# Fitting a nanobody to a YCII-related domain

A surface that mixes charged and greasy side chains poses a chemical problem: a binder must cover the hydrocarbon without leaving polar groups stripped of both water and partners. The YCII-related domain-containing protein from a Gammaproteobacteria bacterium offers such a site. One helical stretch carries glutamates, leucines and a lysine, and beside it runs a strand with backbone groups available for hydrogen bonding.

Target sequence: MFVIELIYKASLEDIDAHMGAHVRFLNKYYAAGNFLVSGRKIPREGGIILSVGKNLEEIEAIVLEDPFCKHGLADFRIQALSRLPRGS

Starting nanobody: QVQLVESGGGLVQPGGSLRLSCAASGFTGDILQMGWYRQAPGKQRELVARFDVYGDDDYADSVKGRFTISGDNAKNTVYLQMNSLKPEDTAVYYCNAQGIRRGTTVELNNYWGQGTQVTVSS

All structures and binding outcomes here come from computation, not measurement. Residues are numbered sequentially along each chain, not by an antibody scheme. Every mutation is in the binder, and each mutant is built on and compared with the current lead, initially the starting nanobody.

## The helical face

The mutation R50E reverses a charge in CDR2, where Arg50 rests against the target's Lys70 and hydrogen-bonds to its backbone. Introducing it lowers the predicted affinity, and the lead is unchanged. The mutant has no reliable modelled placement, so its contacts cannot explain the loss. The arginine's hydrogen bond may matter more than the repulsion between like charges.

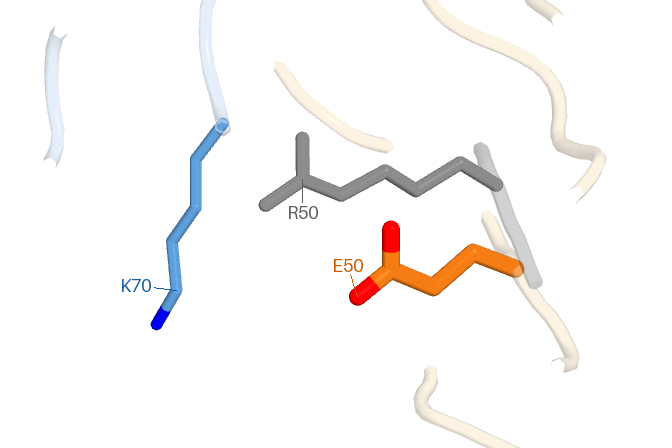
R50E near the target's Lys70, with the old side chain gray, the new one orange and target residues blue. Throughout, dashed lines are the polar contacts of just the one model drawn; the text follows the consensus of the predictions, so the two can differ.

The next mutant combines D52T, I100S and V106T. Asp52 has no stable partner, Ile100 lies against the target's Glu60, and Val106 touches the target's Leu56 and Ile78 while pairing with the latter's backbone. In silico, the combination looks like a large upgrade, and it becomes the current lead. Thr52 reaches the target's Leu64, Thr106 adds a hydrogen bond to Glu60 while keeping the backbone pairing, and Ser100 makes no lasting contact. The binder's Arg50 shifts its hydrogen bond to the Leu64 backbone. Polar groups plausibly suit Glu60 better than hydrocarbon does, but no single mutation can take the credit.

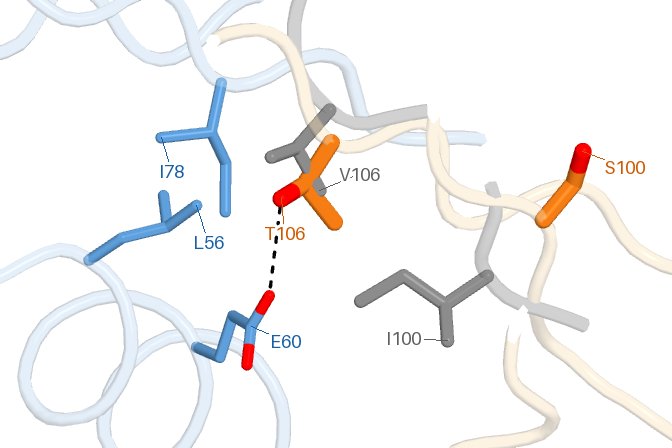
V106T and I100S with the target's Leu56, Glu60 and Ile78.

Q98V alters a CDR3 glutamine that hydrogen-bonds to the backbone of the target's Cys69. Our model suggests that it enhances recognition, and it joins the lead. Val98 gives up that bond to sit against the target's Leu64, and the binder's Ser100 now hydrogen-bonds to Glu60. A compact nonpolar group probably covers the leucine better than a flexible amide does.

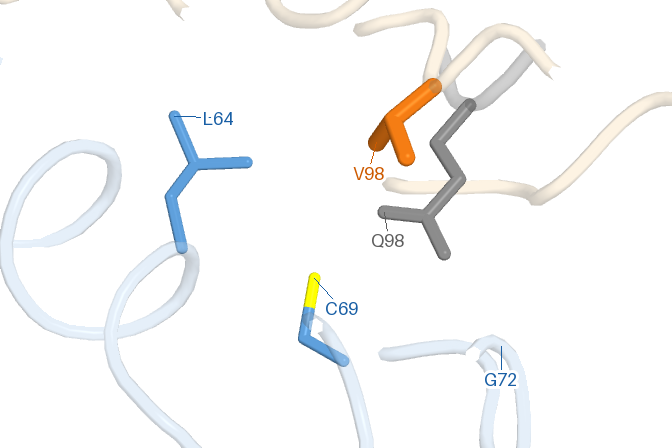
Q98V with the target's Leu64, Cys69 and Gly72.

T52I enlarges the threonine that touches the target's Leu64. This mutant is predicted to be affinity-lowering and is set aside. Ile52 only grazes Leu64, and the binder's nearby Tyr54 loses its contacts with the target's Glu60 and Ala61. The extra bulk may displace the loop.

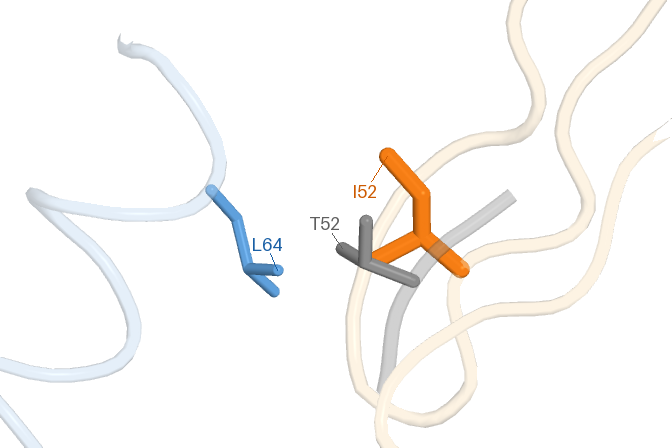
T52I beside the target's Leu64.

Y54W replaces that tyrosine, which in the lead spans the target's Glu57, Glu60, Ala61 and Leu64 and hydrogen-bonds to Glu60. Introducing it lowers the computed affinity, so tyrosine stays. Trp54 covers the same residues but bonds to Glu57 instead, suggesting that the position of the donor matters more than ring area.

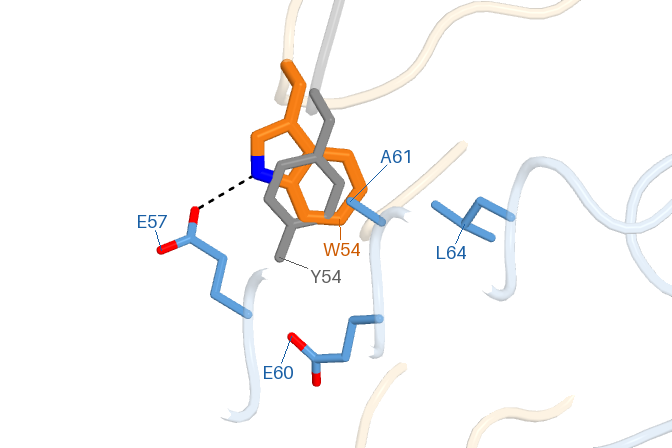
Y54W with the target's Glu57, Glu60, Ala61 and Leu64.

In CDR1, L32N changes a leucine lying against the target's Glu60 and Leu64. Checked in silico, it looks like a downgrade and is dropped. Asn32 still touches Leu64 but loses Glu60. Its amide is probably a poor substitute for leucine's nonpolar surface.

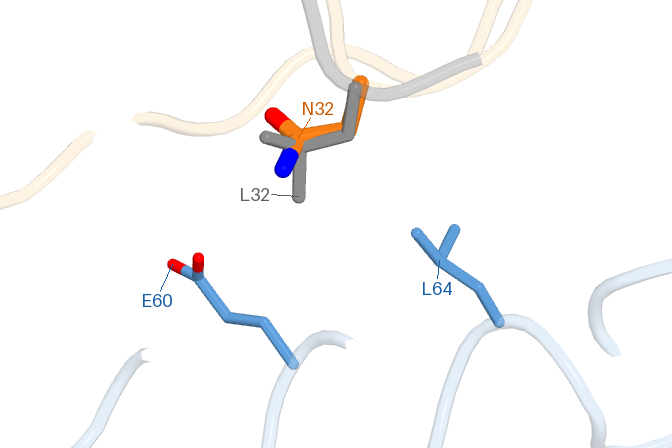
L32N with the target's Glu60 and Leu64.

L32I, V98Q and N109G come together. Leu32 and Val98 both touch the target's Leu64, while Asn109 rests on the target's Asp75 and hydrogen-bonds to its Arg77. Our model suggests that the set greatly hinders recognition, and the lead stands. Ile32 keeps leucine's partners, Gln98 merely brushes Leu64 and Cys69, and Gly109 has no stable contact. Undoing Q98V likely contributes, although the other mutations may share the blame.

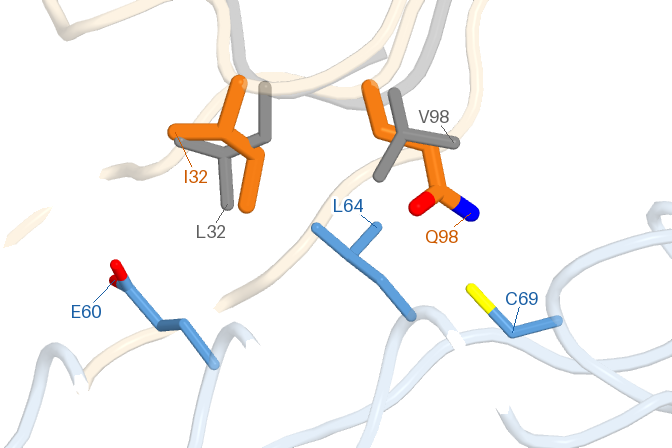
L32I and V98Q with the target's Glu60, Leu64 and Cys69.

R50K preserves the charge of an arginine that now bonds to the backbone of the target's Leu64 and leans on Lys70. The mutant is predicted to be strongly affinity-lowering and is discarded. Lys50 loses both contacts yet remains near Lys70's positive charge. Arginine's value apparently lies in the reach and hydrogen bonding of its flat guanidinium group.

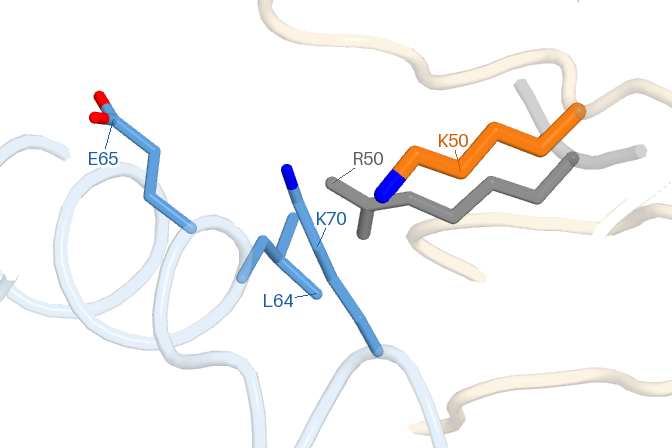
R50K with the target's Leu64, Glu65 and Lys70.

## Where the helix meets the strand

Another mutant combines R50E, T52L and L108I. Arg50 and Thr52 both engage the target's Leu64, while Leu108 touches the target's Val63 and pairs with the backbone of its Phe76. Introducing the set sharply lowers the predicted affinity, leaving the lead in place. Glu50 forms a salt bridge with Lys70, and Ile108 adds contacts with Glu60 and Ile78, but both positions 50 and 52 let go of Leu64. The salt bridge does not rescue the combination, consistent with the earlier losses at those positions.

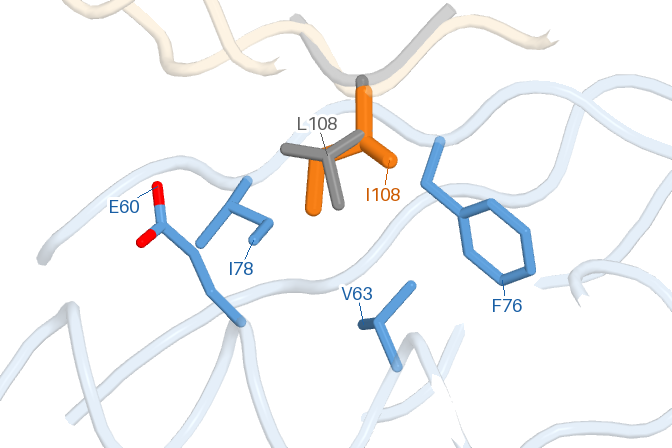
L108I with the target's Glu60, Val63, Phe76 and Ile78.

R102L removes a CDR3 arginine that, in the current lead, touches the target's Leu56 and forms salt bridges with Glu57 and Glu60. In silico this looks like a downgrade, so arginine is retained. Leu102 finds no lasting partner, and the binder's Ser100 loses its bond to Glu60. This acidic patch seems to favor a long, positive side chain.

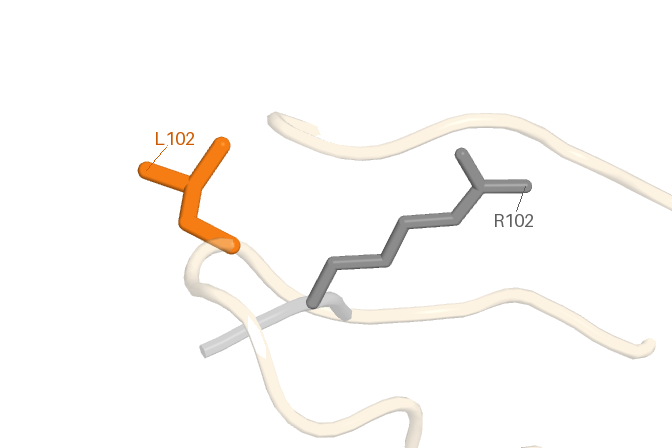
R102L, with the earlier binder overlaid on the mutant's pose and no target residue near enough to draw.

S100Y, T106E and L108T change the serine bonded to the target's Glu60 and the residues that pair with its strand at Ile78 and Phe76. Our model suggests that together they severely hinder recognition, and none is kept. The complex is too uncertain to interpret. Crowding at position 100 or lost nonpolar contact with the target's Val63 could contribute, but these are conjectures.

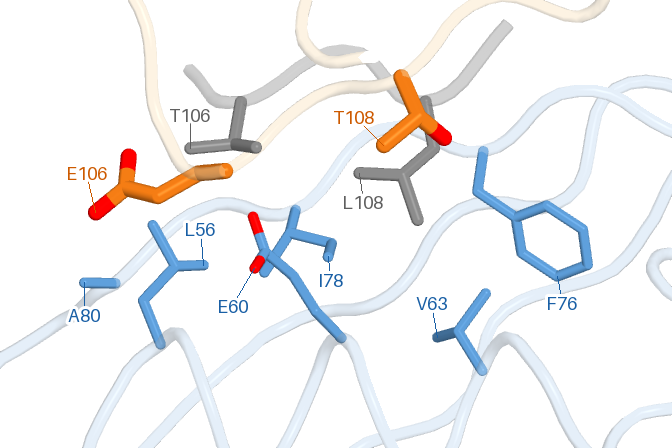
L108T and T106E, overlaid on the lead's pose, with the target's Leu56, Glu60, Val63, Phe76, Ile78 and Ala80.

## The strand edge and its surroundings

T106D puts a charge where threonine now touches the target's Leu56 and pairs with the Ile78 backbone. The mutant is predicted to be affinity-preserving, and the lead keeps threonine. Asp106 maintains both interactions despite sitting near the like-charged Glu60. The backbone pairing probably matters more here than the side chain.

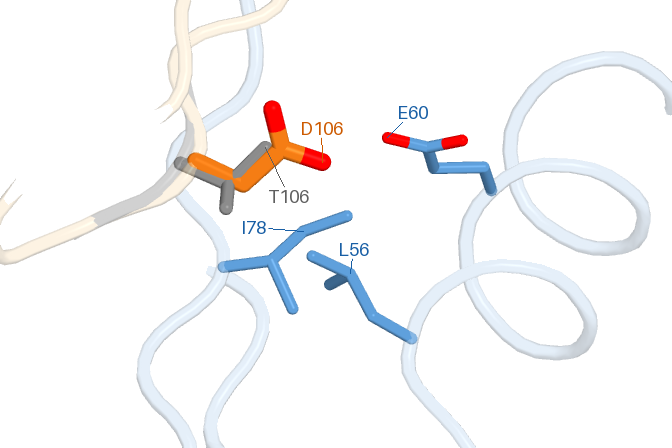
T106D with the target's Leu56, Glu60 and Ile78.

N109V removes the amide that rests on the target's Asp75 and bonds to Arg77. Introducing it leaves the computed affinity about the same, and it is not adopted. Val109 still touches Asp75 but cannot make the hydrogen bond. That bond may be worth little because water competes for it.

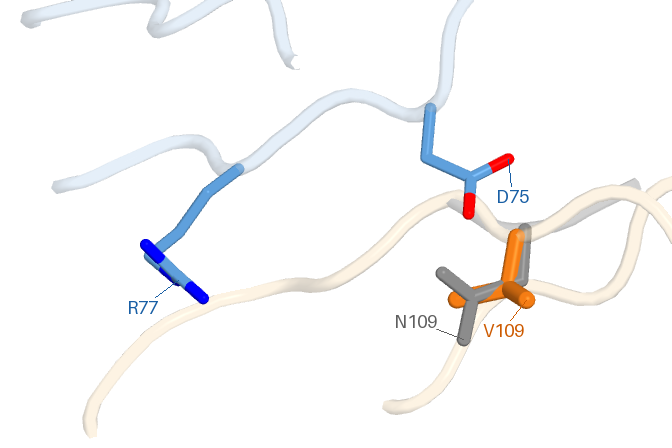
N109V with the target's Asp75 and Arg77.

N110S shortens an asparagine that touches the target's Gly72, bonds to the Ala74 backbone, and uses its own backbone to bond to Asp75. Checked in silico, it looks like an upgrade and enters the current lead. Ser110 gives up Ala74, keeps the other contacts, and gains a bond from its backbone to the target's Lys9. A smaller side chain may let the main chain settle more favorably.

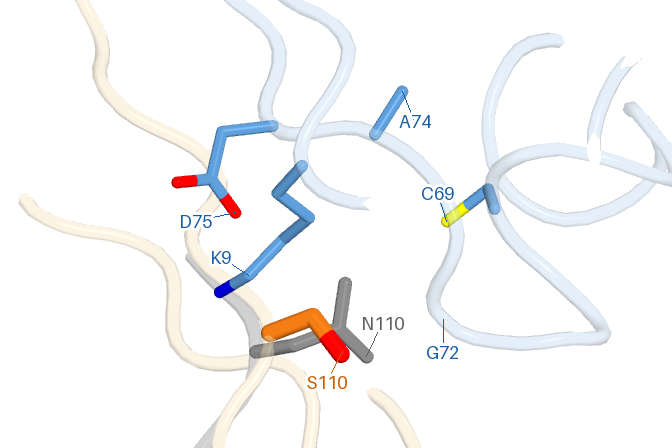
N110S with the target's Lys9, Cys69, Gly72, Ala74 and Asp75.

S100T, N109W and S110R enlarge residues that hydrogen-bond to the target's Glu60, to Arg77, and to Lys9 and Asp75, respectively. Our model suggests that they greatly hinder recognition, so the lead stands. Thr100 only skims Glu60, Trp109 has no stable partner, and Arg110 trades its backbone bonds for a bond to the target's Cys69 backbone. Added bulk may unseat CDR3, though the individual effects cannot be separated.

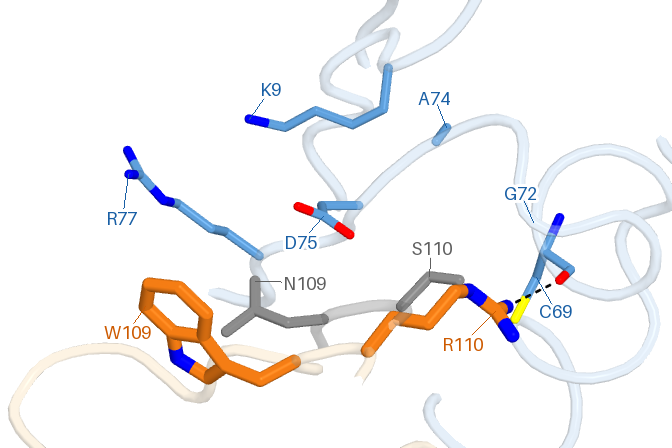
S110R and N109W with the target's Lys9, Cys69, Gly72, Ala74, Asp75 and Arg77.

## Charged and nonpolar contacts across the site

R50L, S100Y and R102N replace the arginine bonded to the target's Leu64 backbone and the serine and arginine that engage Glu60. This mutant is predicted to be strongly affinity-lowering and is set aside. Leu50 keeps only the contact with Lys70, Tyr100 still bonds to Glu60, and Asn102 has no lasting partner. Losing both arginines is a likely cause, since replacing either alone is also unfavorable.

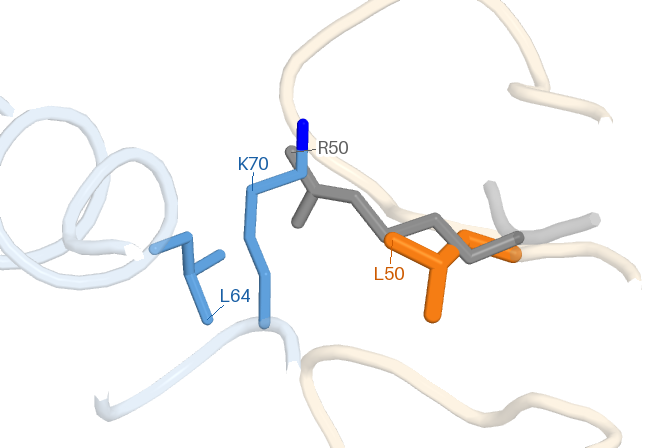
R50L with the target's Leu64 and Lys70.

E107R reverses the charge of a glutamate lying against the target's Arg77. Introducing it leaves the predicted affinity essentially unchanged, and the lead keeps glutamate. Arg107 also lies against Arg77, while the binder's Asn109 loses its bond to that residue. Water may screen the charges here.

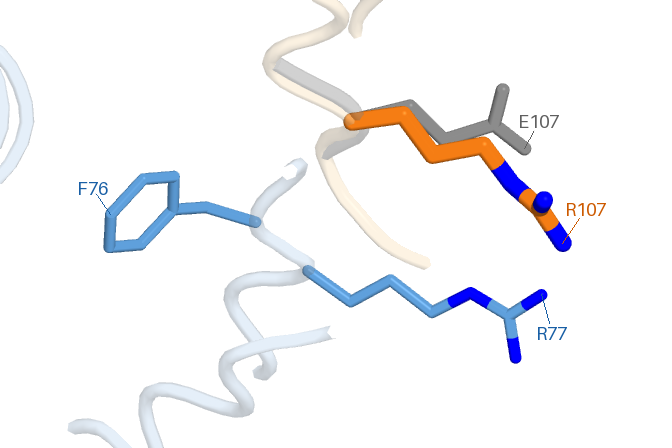
E107R with the target's Phe76 and Arg77.

L32F places a ring where leucine touches the target's Glu60 and Leu64. In silico it looks like a large downgrade and is not kept. Phe32 touches the same residues, but the binder's Val98, Ser100 and Arg102 lose contacts with Leu64, Glu60 and Leu56, respectively. The ring probably pushes CDR3 out of place.

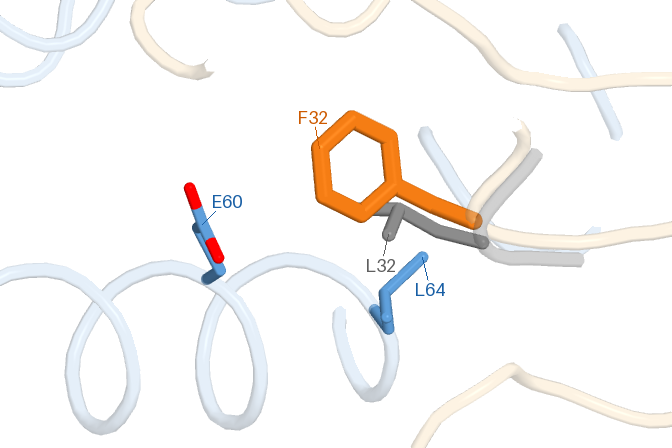
L32F with the target's Glu60 and Leu64.

## The assembled interface

The best design carries D52T, Q98V, I100S, V106T and N110S. It is predicted to bind far better than the starting nanobody, and its interface is modelled with confidence.

Final nanobody: QVQLVESGGGLVQPGGSLRLSCAASGFTGDILQMGWYRQAPGKQRELVARFTVYGDDDYADSVKGRFTISGDNAKNTVYLQMNSLKPEDTAVYYCNAVGSRRGTTTELNSYWGQGTQVTVSS

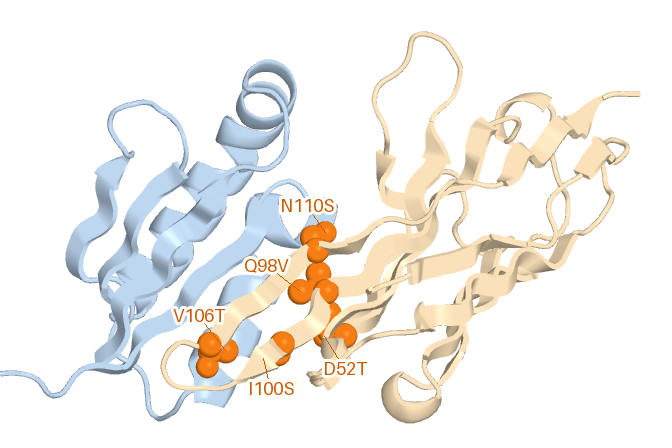
The whole complex, with the target pale blue, the binder pale orange and side chains that differ from the start as orange spheres.

The predictions favor a close-fitting cover over the target's Leu64, with leucine at binder position 32, threonine at 52 and valine at 98. They favor hydrogen-bond donors and positive charge around the target's Glu57 and Glu60, supplied by Tyr54, Arg102 and Ser100, though the serine is never tested alone. The binder's Arg50 is preferred even beside the target's Lys70, apparently for its bond to the helix backbone.

Along the target's strand, the predictions favor backbone pairing from binder positions 106 and 108, with a small serine at 110. Positions 106, 107 and 109 each tolerate a quite different side chain. The changes to avoid are extra bulk at 32, 52 or 54, an amide at 32 or 98, and replacement of Arg50 or Arg102, even when charge pairing alone would recommend it.